Q: What is the target?

A: It is a transcription factor IIS-like protein, possibly just one domain of it.

Q: The binder is a 92-residue minibinder, and these are the sequences.

Target: MAAFWLGTIKNMIDVKVICDACDKEIITESIVIQEERFADGLINAFFVCSSCGKKHHLLYHDDKTKELQAKIQACDDIHQKAKKKALVRKLKARLDQINNRV

Starting binder: NDDDLYLKFRIFAKLIRWSMLAQYKRQAREAGNLDDETVRRVDRRLKRAQNRILREYEASLMNIDDDAEKERTAARAVQRMKREFARIIARA

Modelled complex:
Amino acid sequence: MAAFWLGTIKNMIDVKVICDACDKEIITESIVIQEERFADGLINAFFVCSSCGKKHHLLYHDDKTKELQAKIQACDDIHQKAKKKALVRKLKARLDQINNRV
Amino acid sequence: NDDDLYLKFRIFAKLIRWSMLAQYKRQAREAGNLDDETVRRVDRRLKRAQNRILREYEASLMNIDDDAEKERTAARAVQRMKREFARIIARA
């Protein structure tokens, strides 16, 4: 099962986080994004409050979005810009579909 | 790696929305005003603003080739999102 996002997500923004179950501050540098996979191929990206253990959902994605990410990563930024843009549109549309179901 | 930037931005947007909603709930509870329907209404407004800012961010990325500019655009979108969420919460 592929691990991704963990270290790089921590570095993008500094956000004060208060756990809504235990009211303790979660230091954003300590947030570890984890994944759990369901039988139907749905993947939940989440983190766990280090104080109380509550699981906090962040984003659903699936095997198709992972395939799209791999295709995007394989694109040459100079010679395949249009292909990369089309794949990013597909990725956005798929993520919107998955996350709007809730 | 810039191929991950859109997904990273989606994750950070959700984290910001979740965090600011949690702060609102705490403030409302301390004031004795916590109401589930109001919380859902506030979160719907936050979600609409998040989705609008995500759409604007995606449109901007389609026209930016420079990686440093992509990251600056993401940072500006994050700050815009924080300001919009604060405004929505203040009106609740």

Where does it sit?

A: Its first helix lies across the target's strands around F47 and L58, between a region spanning I9 to D23 and a helical surface bearing K84, K92 and L95. Structures and binding outcomes here are all computed, not measured.

Q: Each variant is compared with the parent, the best design so far. Take I to V at position 16, in the binder's first helix, where isoleucine touches the target's I13 and V15. Does this variant retain, exceed or fall short of the parent's binding?

A: It is predicted to exceed it and becomes the parent. Valine rests against the target's M12 instead. The smaller branched side chain may fit this hydrophobic patch more comfortably.

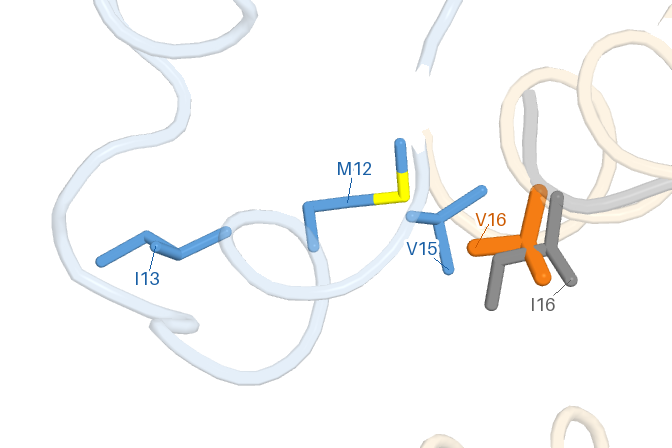
I to V at position 16 near the target's M12, I13 and V15, with the old side chain gray, the new one orange and target residues blue. In every panel, a dashed line is a polar contact in that particular model; the text goes by what most predictions agree on, which may be fewer bonds.

Q: Does V to K at position 16, replacing that valine against M12, reduce affinity?

A: Yes, predicted affinity drops sharply. Lysine touches the target's V15 and forms a salt bridge with its D14, but that apparently cannot replace a compact nonpolar group in the patch.

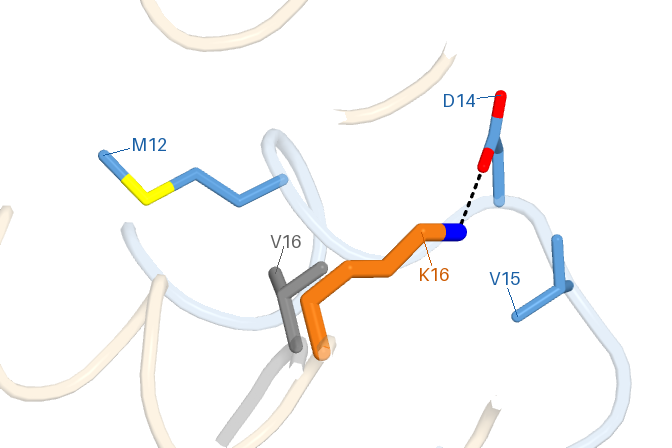
V to K at position 16, with the target's M12, D14 and V15.

Q: Consider Y to L at position 6, S to V at 19, R to P at 26 and Q to L at 79 together. The tyrosine contacts the target's L91, K92 and L95, the serine grazes M12, K16 and V17, the arginine touches I18, and the glutamine hydrogen-bonds to N11. What happens to affinity?

A: It is predicted to fall. Leucine 6 meets the target's V88 and L91, valine 19 meets V17, the proline has no lasting contact, and leucine 79 only brushes M12. Proline may disturb the first helix, but no single mutation can be blamed.

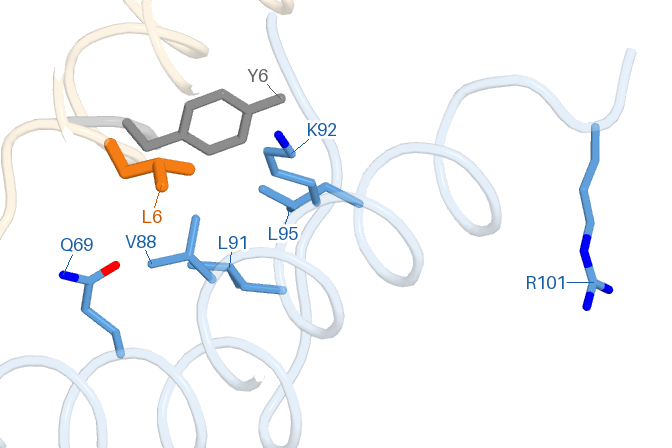
Y to L at position 6, with target residues including V88, L91, K92 and L95.

Q: In the binder's second helix, E58 lies against the target's K92 and forms salt bridges with K92 and R101. Does E to A at position 58 reduce binding?

A: Yes, heavily, in the prediction. Alanine still touches K92 but loses both salt bridges, and is probably too small to offer much packing in exchange.

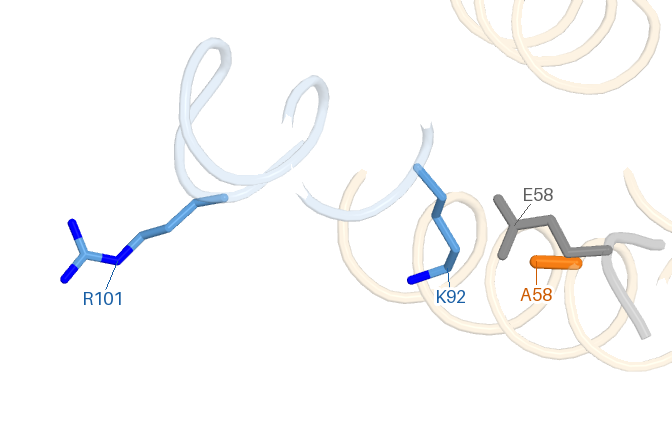
E to A at position 58, with the target's K92 and R101.

Q: Now combine M to I at position 20, R to P at 29, K to R at 47 and E to P at 58. The methionine grazes the target's V15, the arginine pairs with D23, the lysine grazes N100, and the glutamate pairs with K92 and R101. Does binding match, exceed or fall short of the parent's?

A: It is predicted to fall far short. Isoleucine touches the target's V15 and proline 58 touches K92, while positions 29 and 47 make no stable contact. Lost salt bridges and prolines within helices are plausible causes, which this variant cannot separate.

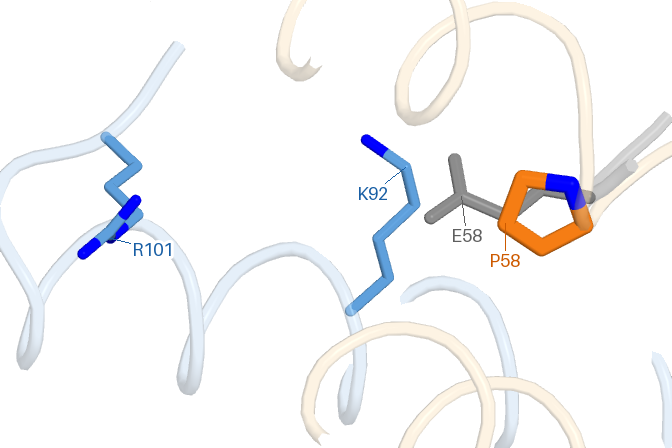
E to P at position 58, with the target's K92 and R101.

Q: Does R to F at position 29, where the binder's first helix has that salt bridge to the target's D23, reduce affinity?

A: Yes, modelled affinity decreases. Phenylalanine finds no steady partner, so the binder seems to give up a useful charge pair for nothing.

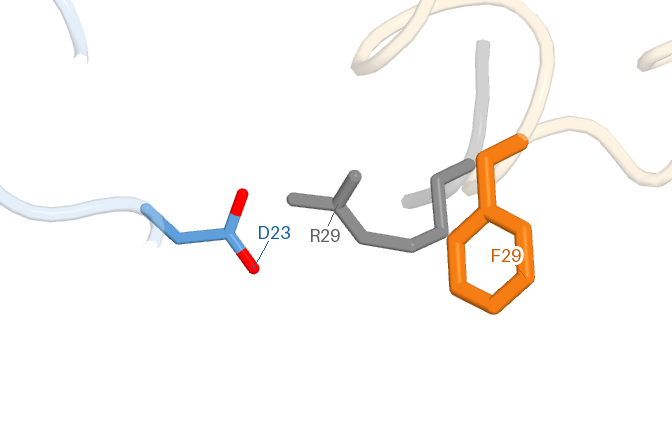
R to F at position 29, with the target's D23.

Q: Midway along that helix, the binder's L15 sits among the target's M12, I31, F47 and L58. What does L to A at position 15 do to affinity?

A: It lowers predicted affinity greatly. The complex cannot be modelled with confidence, so its contacts are unknown. Leucine probably fills a central hydrophobic pocket that alanine would leave mostly empty.

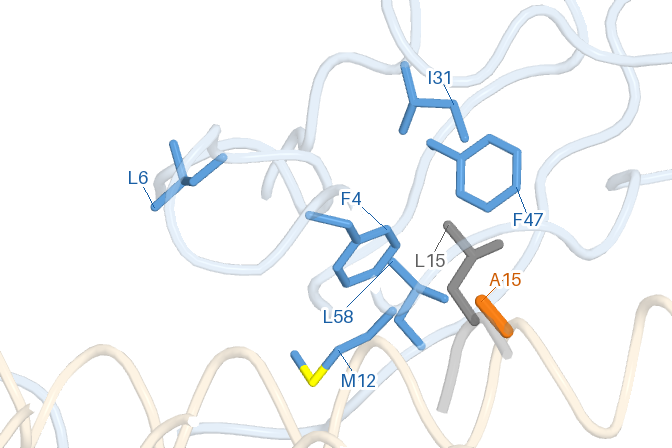
L to A at position 15, with target residues including M12, I31, F47 and L58.

Q: One turn earlier, the binder's I11 contacts the target's I33, A45, L58 and L59. Does I to L at position 11 reduce binding?

A: Yes, computed binding is much weaker. Of those partners, leucine keeps only L59. The two residues are equal in size, so isoleucine's branch close to the backbone is probably what suits this surface.

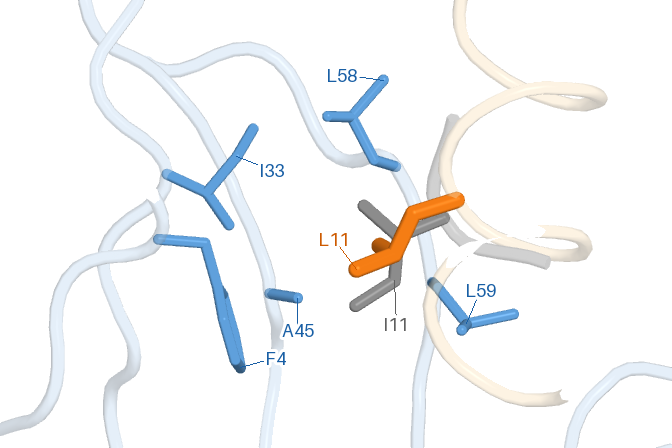
I to L at position 11, with target residues including I33, A45, L58 and L59.

Q: Near the start of the helix, the binder's D4 only brushes the target's Q69. With D to E at position 4, is the parent's binding retained, exceeded or not reached?

A: It is not reached, by the prediction. Glutamate lies against the target's F4. A charge may be unwelcome beside that ring, though the contacts give no clear explanation.

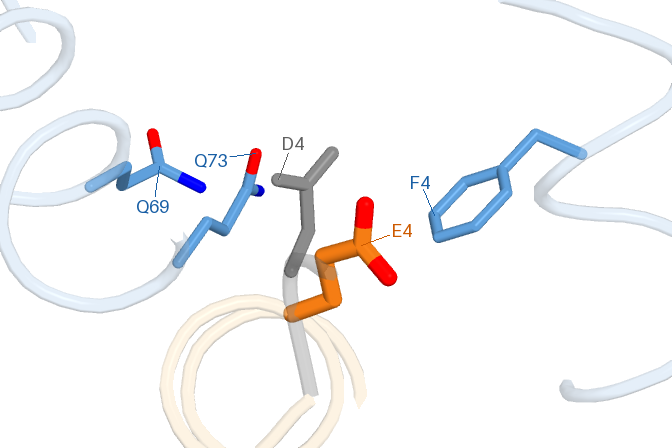
D to E at position 4, with the target's F4, Q69 and Q73.

Q: Another variant joins D to A at position 3, F to L at 12, N to R at 51 and E to L at 58. The aspartate touches the target's Q73, the phenylalanine L6, I9 and M12, and the asparagine R101, while the glutamate pairs with K92 and R101. Do these mutations reduce affinity?

A: No, predicted affinity increases, and all four pass into the new parent. Alanine meets the target's Q69 and I72, leucine 12 meets W5 and T8, and arginine lies against R101 despite their like charges. Leucine 58 covers the target's V88 and K92, perhaps replacing salt bridges with nonpolar packing as alanine could not. The credit belongs to the set.

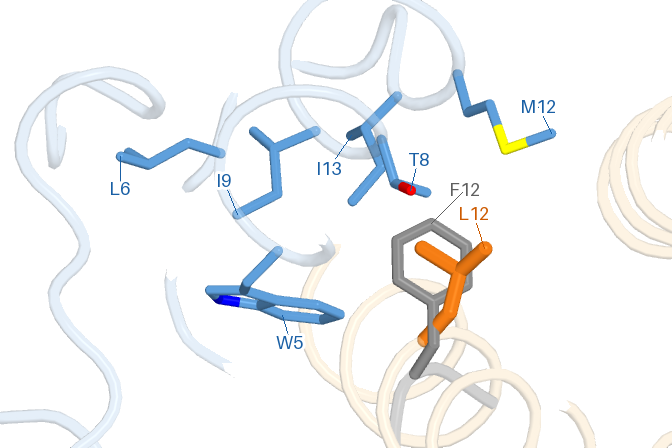
F to L at position 12, with target residues including W5, L6, T8, I9 and M12.

Q: The binder's D2 rests against the target's K84 in a salt bridge. What does D to T at position 2 do to affinity?

A: Nothing meaningful is predicted, and the parent stays. Threonine hydrogen-bonds to K84, so a neutral polar partner appears sufficient.

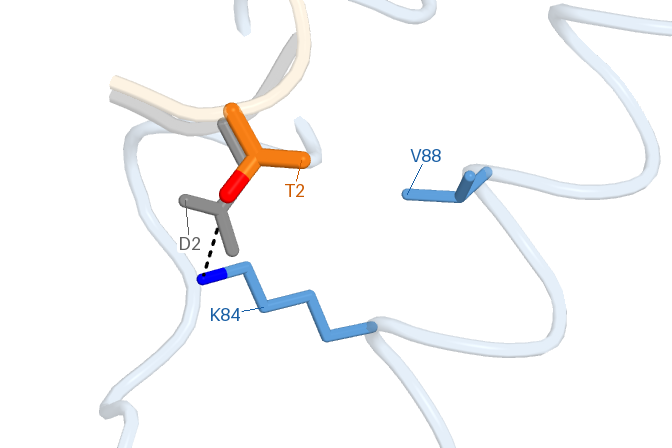
D to T at position 2, with the target's K84 and V88.

Q: At the binder's tip, N1 touches and hydrogen-bonds to the target's Q73. Does N to R at position 1 reduce binding?

A: Yes, predicted binding weakens. Arginine keeps those contacts and adds a salt bridge to the target's D77, but also approaches its K84. Repulsion there may outweigh the gain.

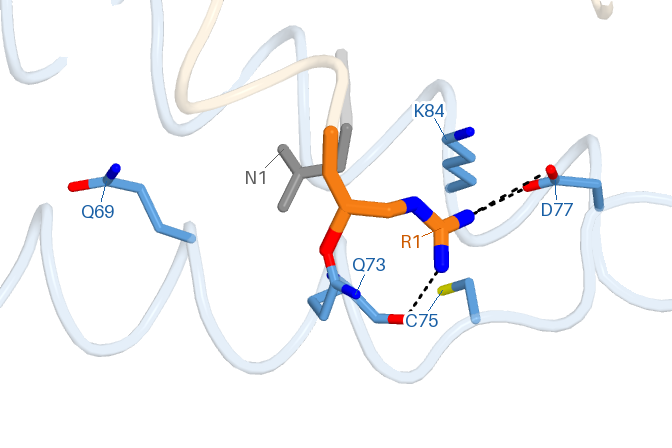
N to R at position 1, with target residues including Q73, D77 and K84.

Q: In this parent, the binder's D4 hydrogen-bonds to the target's Q69. Does D to M at position 4 retain, exceed or fall short of its binding?

A: It is expected to retain it, and the parent is unchanged. Methionine trades the hydrogen bond for contact with the target's F4. Unlike glutamate, it reaches that ring without a charge, which may make the exchange even.

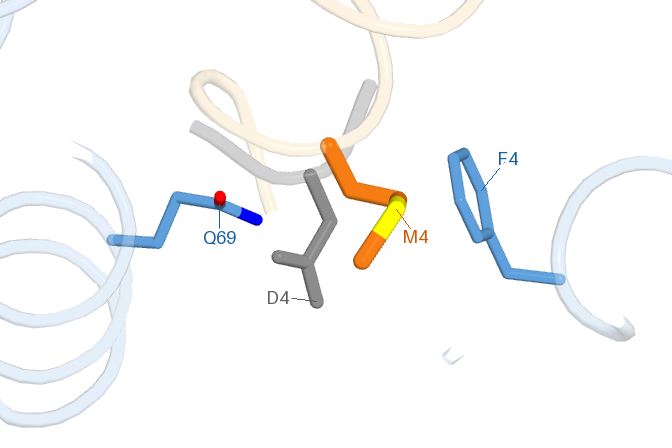
D to M at position 4, with the target's F4 and Q69.

Q: In the first helix, the binder's R10 lies along the target's L59 and L95 and pairs with D96. Does R to A at position 10 reduce affinity?

A: Yes, computed affinity falls steeply. Alanine holds no lasting contact. Arginine probably does two jobs, covering the leucines with its hydrocarbon stem while its charged tip meets the aspartate.

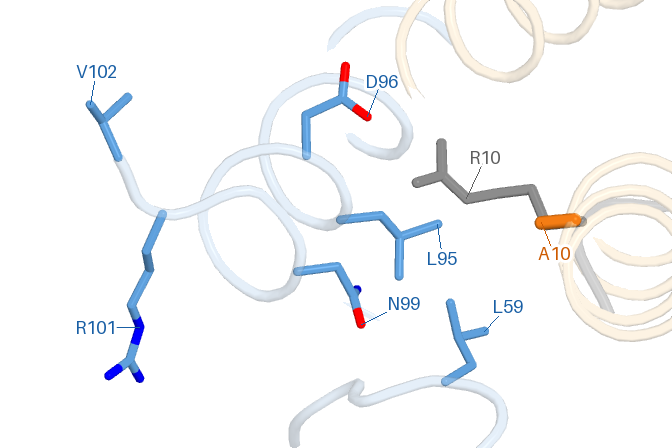
R to A at position 10, with target residues including L59, L95 and D96.

Q: The binder's L12 touches the target's W5 and T8. What does L to F at position 12, restoring the original residue, do to affinity?

A: Predicted affinity holds steady, so leucine stays. Phenylalanine contacts the target's I9, M12 and I13. Either hydrophobic side chain seems to serve, suggesting that the earlier group's gain comes from its other mutations.

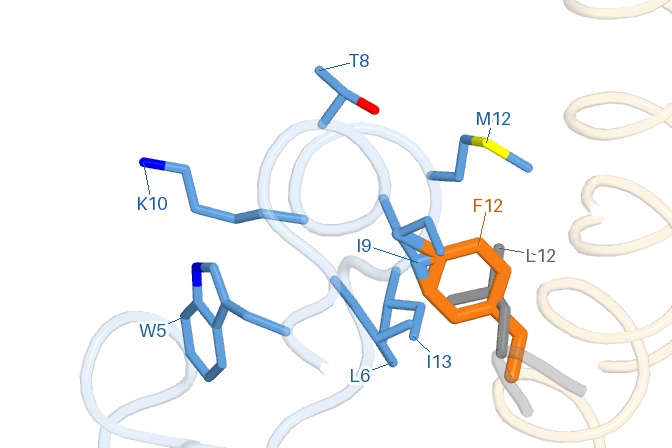
L to F at position 12, with target residues including W5, T8, I9, M12 and I13.

Q: The binder's Y6 lies against the target's K92 and L95. Does Y to F at position 6 reduce binding?

A: Yes, modelled binding declines. Phenylalanine keeps both partners, so the contacts do not explain it. Tyrosine's hydroxyl may suit the partly polar surroundings.

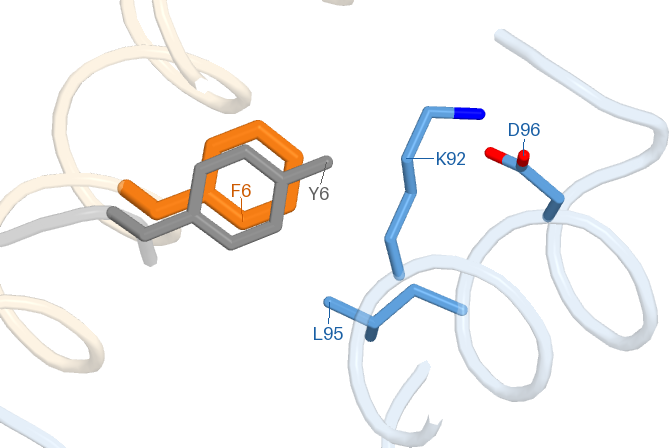
Y to F at position 6, with the target's K92, L95 and D96.

Q: Farther along the first helix, the binder's A22 just grazes the target's I18 and D20. Does A to V at position 22 retain, exceed or fall short of the parent's binding?

A: It is predicted to exceed it and is carried forward. Valine sits against both residues, probably filling space that alanine leaves open. Nearby, the binder's R26 gains a salt bridge to the target's D23, while its K25 loses one to D20.

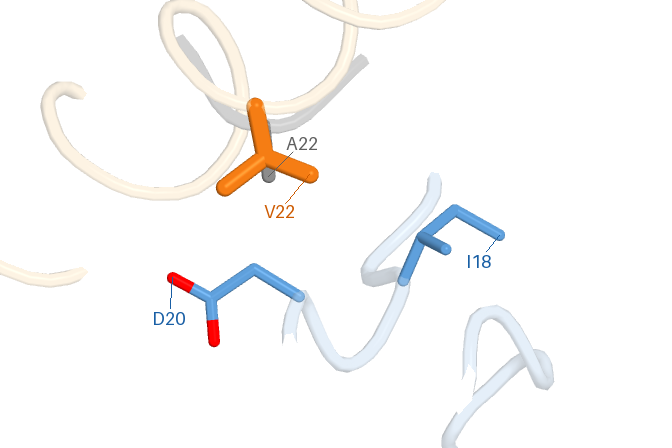
A to V at position 22, with the target's I18 and D20.

Q: Which design is best overall?

A: That one, with a confidently modelled interface and far better predicted binding than the start. It carries D to A at position 3, F to L at 12, I to V at 16, A to V at 22, N to R at 51 and E to L at 58.

Final binder: NDADLYLKFRILAKLVRWSMLVQYKRQAREAGNLDDETVRRVDRRLKRAQRRILREYLASLMNIDDDAEKERTAARAVQRMKREFARIIARA

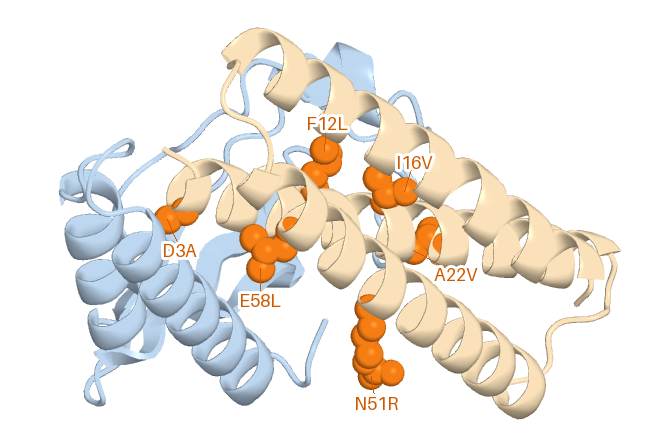
The final complex, with the target pale blue, the binder pale orange and side chains that differ from the start as orange spheres.

Q: What does this target want from a binder?

A: The predictions favor a first helix with closely fitted hydrophobic residues: isoleucine at binder position 11 and leucine at 15 against the target's strands around L58, and valines at 16 and 22 by its I13 and I18. They favor arginines at 10 and 29, facing the target's D96 and D23, and tyrosine at 6. In the second helix, position 58 seems to need a substantial side chain against the target's K92, either glutamate or, alongside its companion mutations, leucine.

They allow leucine or phenylalanine at binder position 12, aspartate or threonine at 2, and aspartate or methionine at 4. They disfavor alanine at 10, 15 or 58, leucine at 11, lysine at 16, phenylalanine at 6 or 29, glutamate at 4 and arginine at 1. Prolines within helices also look risky, though they appear only alongside other mutations.